Biochemist: The target is YceD, a large ribosomal RNA subunit accumulation protein from Chitinibacteraceae, possibly just one domain of it. Its sequence is: MTIIHSADFAREGGELSGVLAIADMDRLHDLLAKIDGDVTWHLAGGVDKLERPYLHLTVSAVVGVICQRCLKPMPFNISADTVLTQFPAEELLDEAVAQDEDLEGIVIEPELDVEMLIEDEMLLALPYAPRHEKCEPAGDAVKPAGEAKPNPFAVLAKLKTRKAEDSN

The binder is a nanobody, numbered sequentially along its chain, and it starts as: QVQLVESGGGLVQAGGSLRLSCAASGINIYDSIMGWYRQAPGKERELVAGIAPRTSSTYYADSVKGRFTISRDNAKNTVYLQMNSLKPEDTAVYYCAALTLGGGLDEYWGQGTQVTVSS

Where does it sit?

Structural biologist: On a site of helices, strands and loops. The target presents acidic residues such as Glu90, Glu104 and Asp120, the basic Arg27, and hydrophobic patches at Leu123 and Leu124 and from Phe153 to Leu159. All structures and binding effects here are computed, with none tested experimentally.

Biochemist: Take the starting design as the baseline. With Gly35Leu in CDR1 and Gly104Leu in CDR3, does the binder retain, exceed or fall short of its binding?

Structural biologist: It is predicted to fall short. Gly35 grazes target Leu156, and Gly104 grazes target Arg27. The variant has no reliable pose, so crowding by either leucine is only a guess.

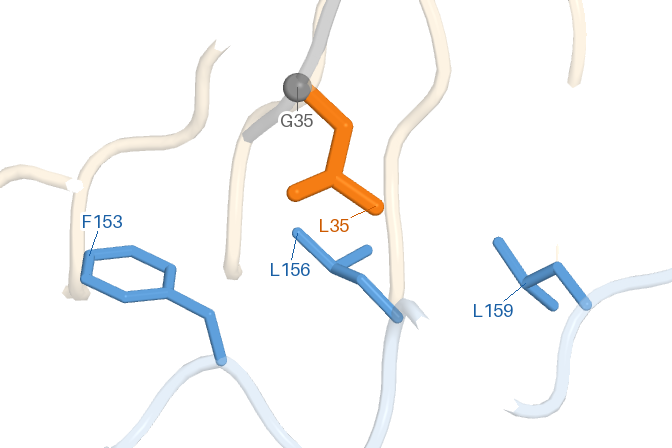
Gly35Leu laid onto the earlier pose near Phe153, Leu156 and Leu159, with the old side chain gray, the new one orange and target residues blue. Dashes in these pictures mark polar contacts in a single prediction; a bond that most other predictions lack is treated as absent in the text.

Biochemist: Is Pro53Tyr in CDR2, with Leu101Lys in CDR3, harmful or helpful to the complex?

Structural biologist: Harmful, by prediction. Pro53 lies at the edge of target Leu124, while Leu101 rests on target Asp120 and Leu124. A bulky ring or a charge may suit that patch poorly, but the pose is too uncertain to tell.

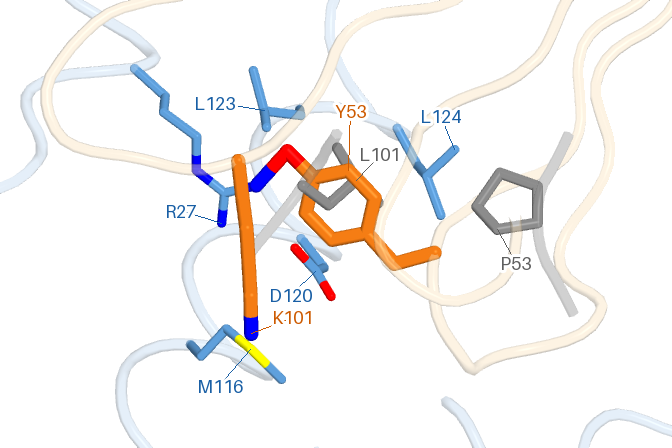
Pro53Tyr and Leu101Lys near target Arg27, Asp120, Leu123 and Leu124.

Biochemist: If the baseline acquires Arg54Ala in CDR2, which way does binding move?

Structural biologist: Downward, the model suggests. Arg54 lies against target Gly105 and Ile106 and forms a salt bridge with Asp120. Alanine offers neither reach nor charge, which may be why no dependable pose emerges.

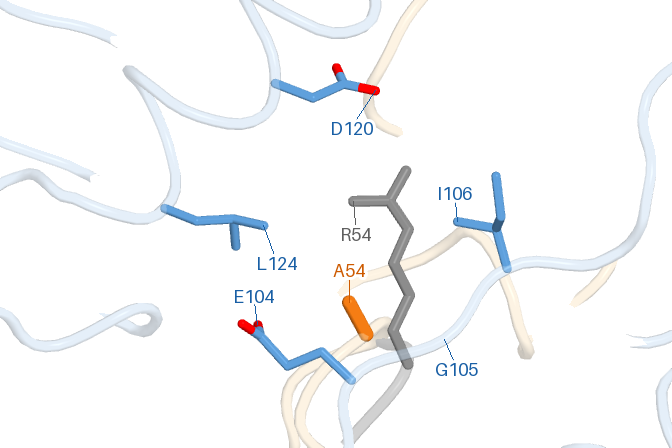
Arg54Ala laid onto the earlier pose near target Gly105, Ile106 and Asp120.

Biochemist: Is Leu101Met likely to strengthen binding?

Structural biologist: Yes, that is the prediction. Methionine keeps the backbone hydrogen bond to target Arg27 and the packing on Asp120 and Leu124, and it also reaches Leu123. Its longer, flexible chain seems to cover the patch better, although binder Gly103 loses its own bond to Arg27. Met101 joins the baseline.

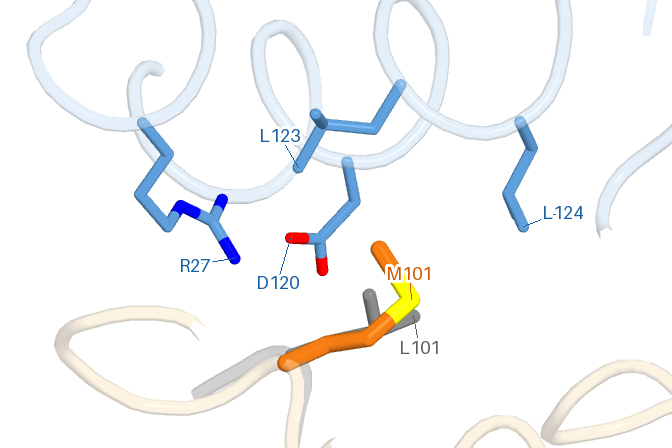
Leu101Met beside target Arg27, Asp120, Leu123 and Leu124.

Biochemist: Suppose a variant with Tyr30Arg in CDR1 and Thr55Lys in CDR2 is built. Would it beat the baseline?

Structural biologist: Most likely yes, on the modelling. Tyr30 lies against target Glu90, Leu93, Ile106 and Val107, hydrogen bonding to the Val107 backbone. Arginine trades most of that for salt bridges with Glu90 and Asp94. Lys55 keeps threonine's contact with target Glu104 and adds a salt bridge to it.

Elsewhere, binder Ser56 loses a hydrogen bond, but binder Asp73 no longer sits near the like charge of target Asp94. Positive charge appears to suit this acidic face, though neither mutation can be credited alone. Both are kept.

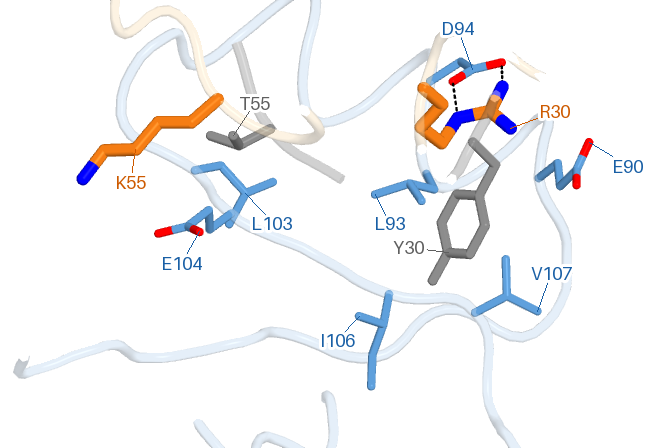
Tyr30Arg and Thr55Lys with target Glu90, Asp94 and Glu104.

Biochemist: Does Gly35Trp weaken the interaction?

Structural biologist: Yes, the predicted weakening is large. Glycine only brushes target Leu156, and with tryptophan the model cannot place the binder with confidence. The apparent gap may be far too small for an indole ring.

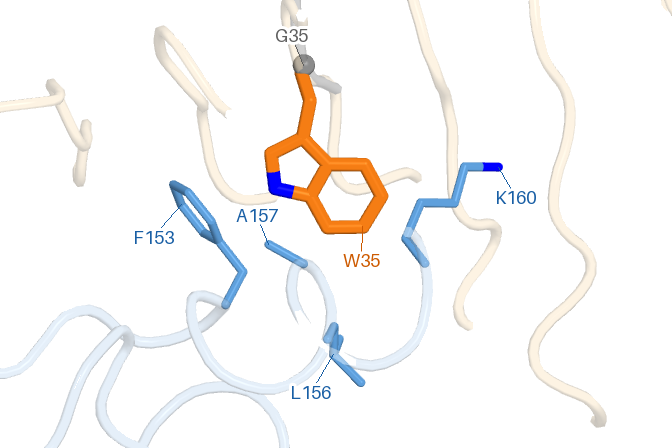
Gly35Trp near target Phe153, Leu156 and Lys160.

Biochemist: Does Ile51Gln in CDR2, with Glu107Ala in CDR3, retain, exceed or fall short of baseline binding?

Structural biologist: It is expected to retain it. Either residue at 51 only skims target Phe153. Alanine gives up Glu107's packing on target Leu159 and its salt bridge with Arg162, and binder Ile33 leaves target Leu124. That bridge looks dispensable, unless the mutations offset each other. Neither is kept.

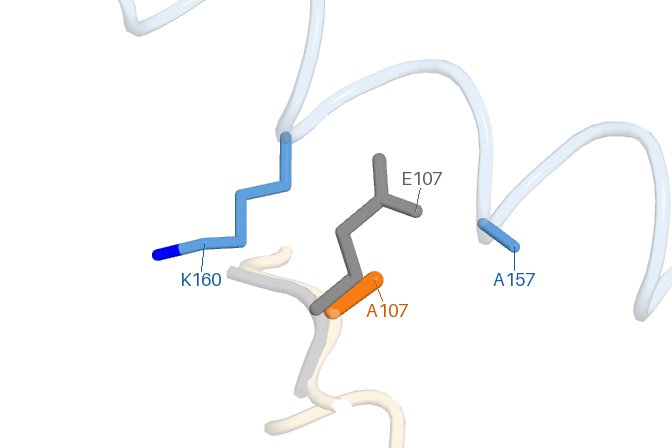
Glu107Ala near target Ala157 and Lys160, with the old binder laid onto the new pose.

Biochemist: Is Tyr59Glu in CDR2, with Leu105Gly in CDR3, harmful or helpful?

Structural biologist: Harmful, according to the model. Tyr59 rests on target Tyr128 and Phe153, whereas glutamate finds no lasting partner. Leu105 lies against target Arg27 and Leu123, while glycine scarcely reaches Arg27. The binder shifts, gaining some contacts and losing others. Lost hydrophobic cover at either position could be responsible.

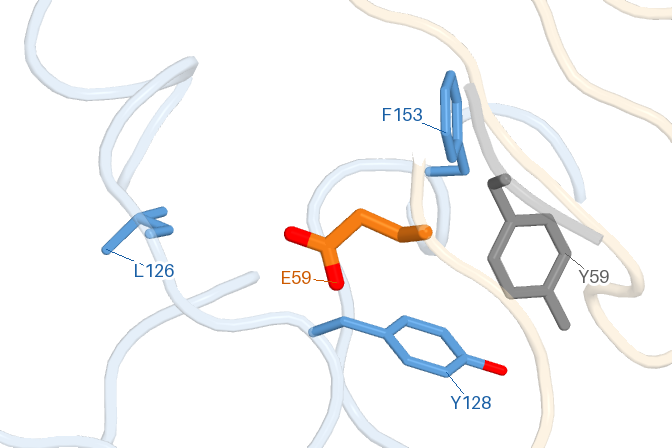
Tyr59Glu beside target Leu126, Tyr128 and Phe153.

Biochemist: If the baseline acquires Leu99Val in CDR3, where does binding go?

Structural biologist: Upward, in the prediction. Both side chains touch target Val155 and Leu159. In the binder's framework, Tyr37 moves from target Lys160 to Leu159, and Arg45 loses a backbone hydrogen bond to Lys160. The smaller valine may let this helix settle better, but the contacts give no clear explanation. Val99 is carried forward.

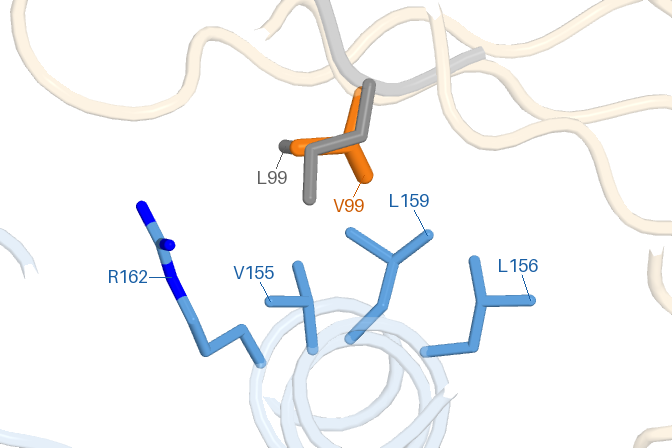
Leu99Val beside target Val155, Leu156 and Leu159.

Biochemist: Is Arg54Val likely to strengthen binding?

Structural biologist: No, it is predicted to weaken it greatly. In the current baseline, Arg54 lies against target Leu84 and forms salt bridges with Glu104 and Glu121. Valine merely touches Glu104. As with alanine, a short neutral side chain seems unable to serve these acids.

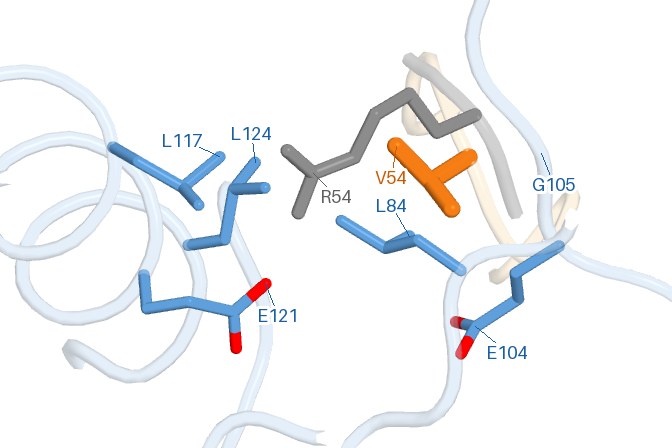
Arg54Val near target Leu84, Glu104 and Glu121.

Biochemist: Would a Gly35Asp variant, if built, beat the baseline?

Structural biologist: Probably not; it falls short in the model. Aspartate makes no stable contact where glycine grazes target Leu156, and the pose shifts. Binder Ile33 leaves target Leu124 and Val155, Tyr37 loses its hydrogen bond to the Leu156 backbone, and binder Asp31 approaches the like charge of target Glu90. Tryptophan also fares badly here, so lack of room may matter as well as charge.

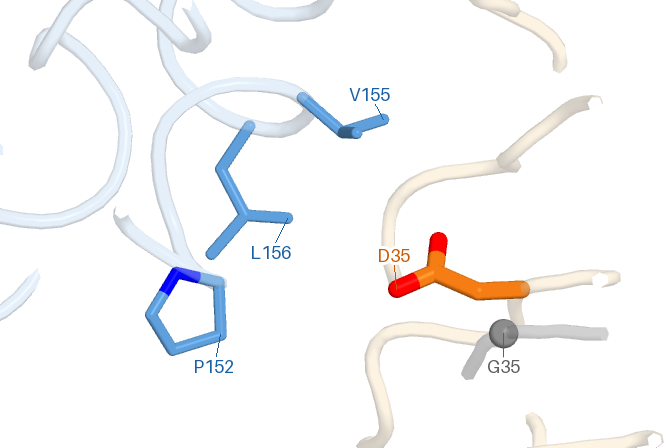
Gly35Asp near target Pro152, Val155 and Leu156.

Biochemist: Do Gly35Asn and Arg54Lys together weaken the interaction?

Structural biologist: Yes, the computed loss is large. Asn35 brushes target Pro152 and Phe153 instead of Leu156, and the shifted binder loses the same Ile33 and Tyr37 contacts. Lys54 stays positive but forms no salt bridge, only grazing target Gly105. Arginine's broad guanidinium group may matter beyond its charge, though the change at 35 could also displace lysine.

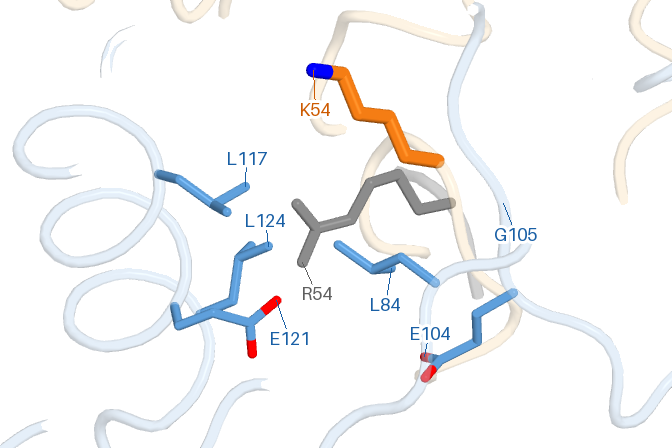
Arg54Lys near target Glu104, Gly105 and Glu121.

Biochemist: With Ile51Phe and Ala52Leu in CDR2, does binding match, exceed or fall short of the baseline?

Structural biologist: It is predicted to exceed it by a wide margin. Ala52 touches target Phe153, while leucine spans Leu124, Pro152 and Phe153, joining the hydrophobic patches. Phe51, like isoleucine, hardly meets Phe153. Binder Lys55 gains target Leu124 and Tyr37 regains Lys160, while Ile33 leaves Phe153. The contacts point toward Leu52, but this trial cannot separate the mutations. Both enter the baseline.

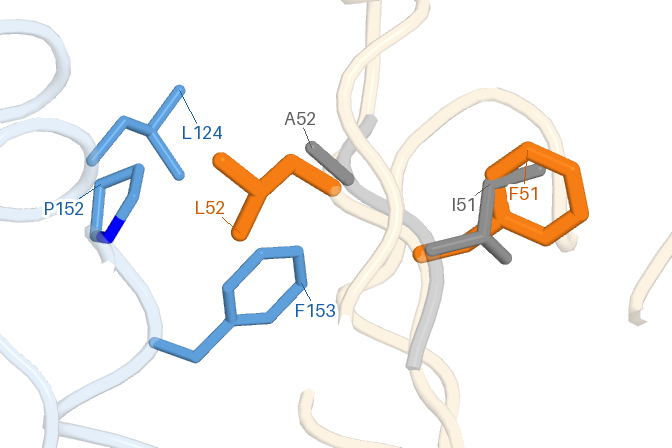
Ile51Phe and Ala52Leu beside target Leu124, Pro152 and Phe153.

Biochemist: Is Ser57Thr in CDR2 harmful or helpful?

Structural biologist: Neither; it is modelled as roughly neutral. Serine touches target Phe153, and threonine, with its extra methyl, also reaches Pro152 for no evident benefit. Ser57 stays.

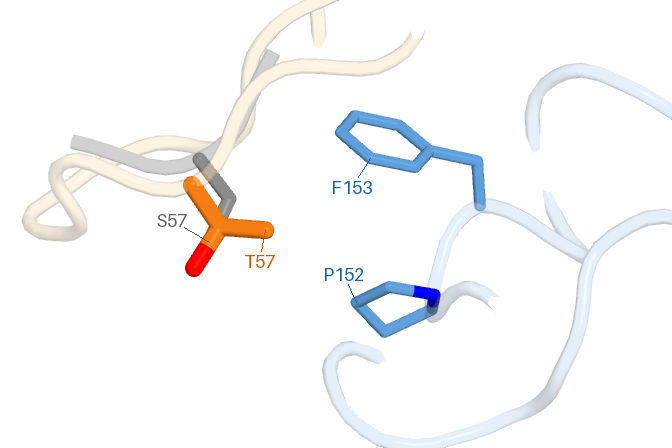
Ser57Thr beside target Pro152 and Phe153.

Biochemist: If the baseline takes Phe51Ile and Met101Leu, which way does binding move?

Structural biologist: Downward, as computed. Ile51 lacks even phenylalanine's faint contact with target Phe153. Leu101 keeps target Asp120 and Leu124 but loses Leu123 and the backbone bond to Arg27. The pose shifts, and binder Tyr37 leaves target Lys160. This fits the earlier preference for methionine, though Phe51 may contribute too.

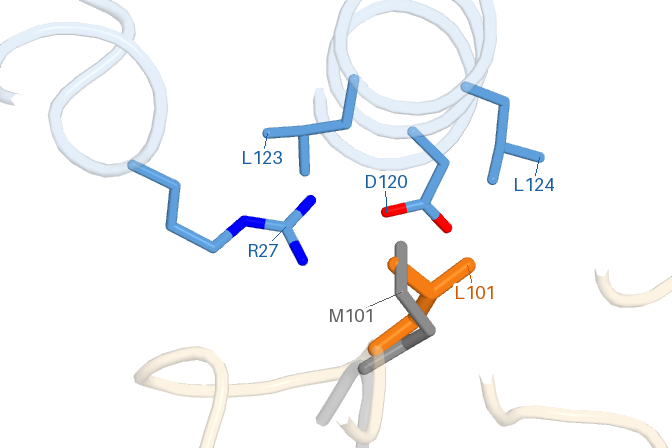
Met101Leu beside target Arg27, Asp120, Leu123 and Leu124.

Biochemist: Is Tyr59Ala with Met101Ile likely to strengthen binding?

Structural biologist: No, the model has it much weaker. Tyr59 covers target Tyr128, Asn151 and Phe153, whereas Ala59 ends up by Val155, Leu156 and Leu159 as the binder shifts. Ile101 loses target Leu123 and the bond to Arg27. Binder Leu47 and Leu52 also lose packing, and Arg54 loses its bridge to target Glu104. The ring, the methionine or both may help hold the pose.

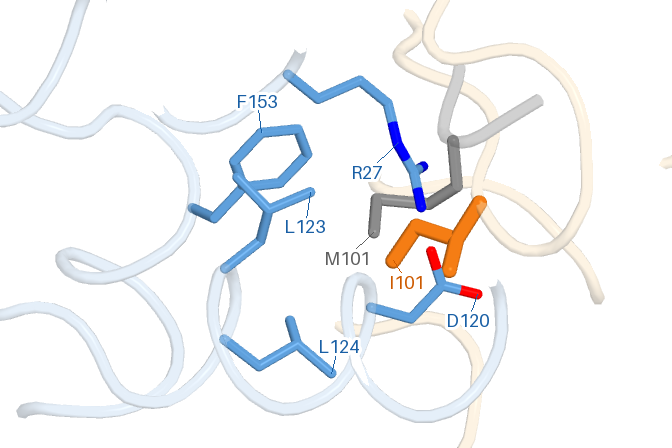
Met101Ile near target Arg27, Asp120, Leu123 and Leu124.

Biochemist: Assuming a variant with Lys55Arg and Leu105Val is built, would it beat the baseline?

Structural biologist: Probably not; it is predicted to fall far short. Arg55 keeps lysine's salt bridges with target Glu104 and Glu121 and its contact with Leu124, but leans on Leu84 instead of Glu104. Val105 still touches target Arg27 yet loses Leu123, as glycine does. The binder adopts a different pose, so neither mutation can be singled out, and neither is kept.

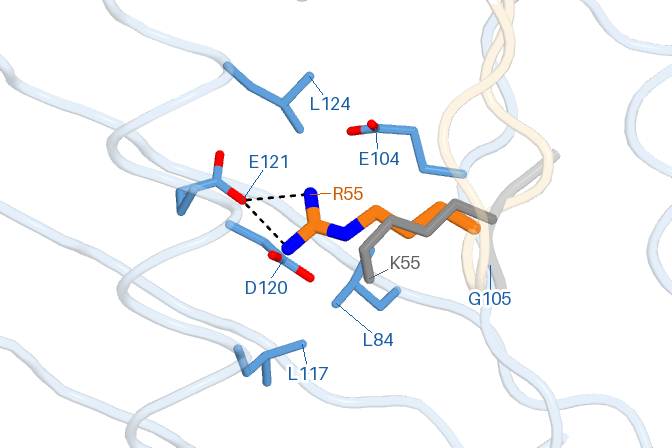
Lys55Arg near target Leu84, Glu104, Glu121 and Leu124, with the old binder laid onto the new pose.

Biochemist: Which design is best overall?

Structural biologist: The one carrying Tyr30Arg, Ile51Phe, Ala52Leu, Thr55Lys, Leu99Val and Leu101Met. It has a confidently modelled interface and far better predicted binding than the start. Its sequence is: QVQLVESGGGLVQAGGSLRLSCAASGINIRDSIMGWYRQAPGKERELVAGFLPRKSSTYYADSVKGRFTISRDNAKNTVYLQMNSLKPEDTAVYYCAAVTMGGGLDEYWGQGTQVTVSS

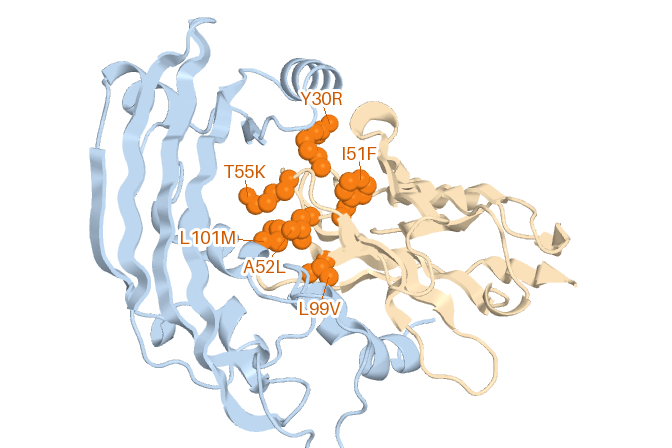
The final complex, with the target pale blue, the binder pale orange and side chains that differ from the start as orange spheres.

Biochemist: What does this target want from a binder?

Structural biologist: The predictions favor positive charges facing its acids: binder Arg30 at target Glu90 and Asp94, and binder Arg54 and Lys55 at target Glu104 and Glu121.

They also favor closely fitted hydrophobic side chains. Binder Leu52 spans target Leu124 and Phe153, with Phe51 alongside, and Tyr59 covers target Tyr128 and Phe153. Binder Met101 and Leu105 reach target Leu123, while the compact Val99, with Ile33 and framework Tyr37, meets the target helix from Val155 to Lys160.

They argue against any side chain at binder position 35 and against replacing Arg54. On evidence from paired mutations, they also discourage losing the ring at 59 or shortening Leu105.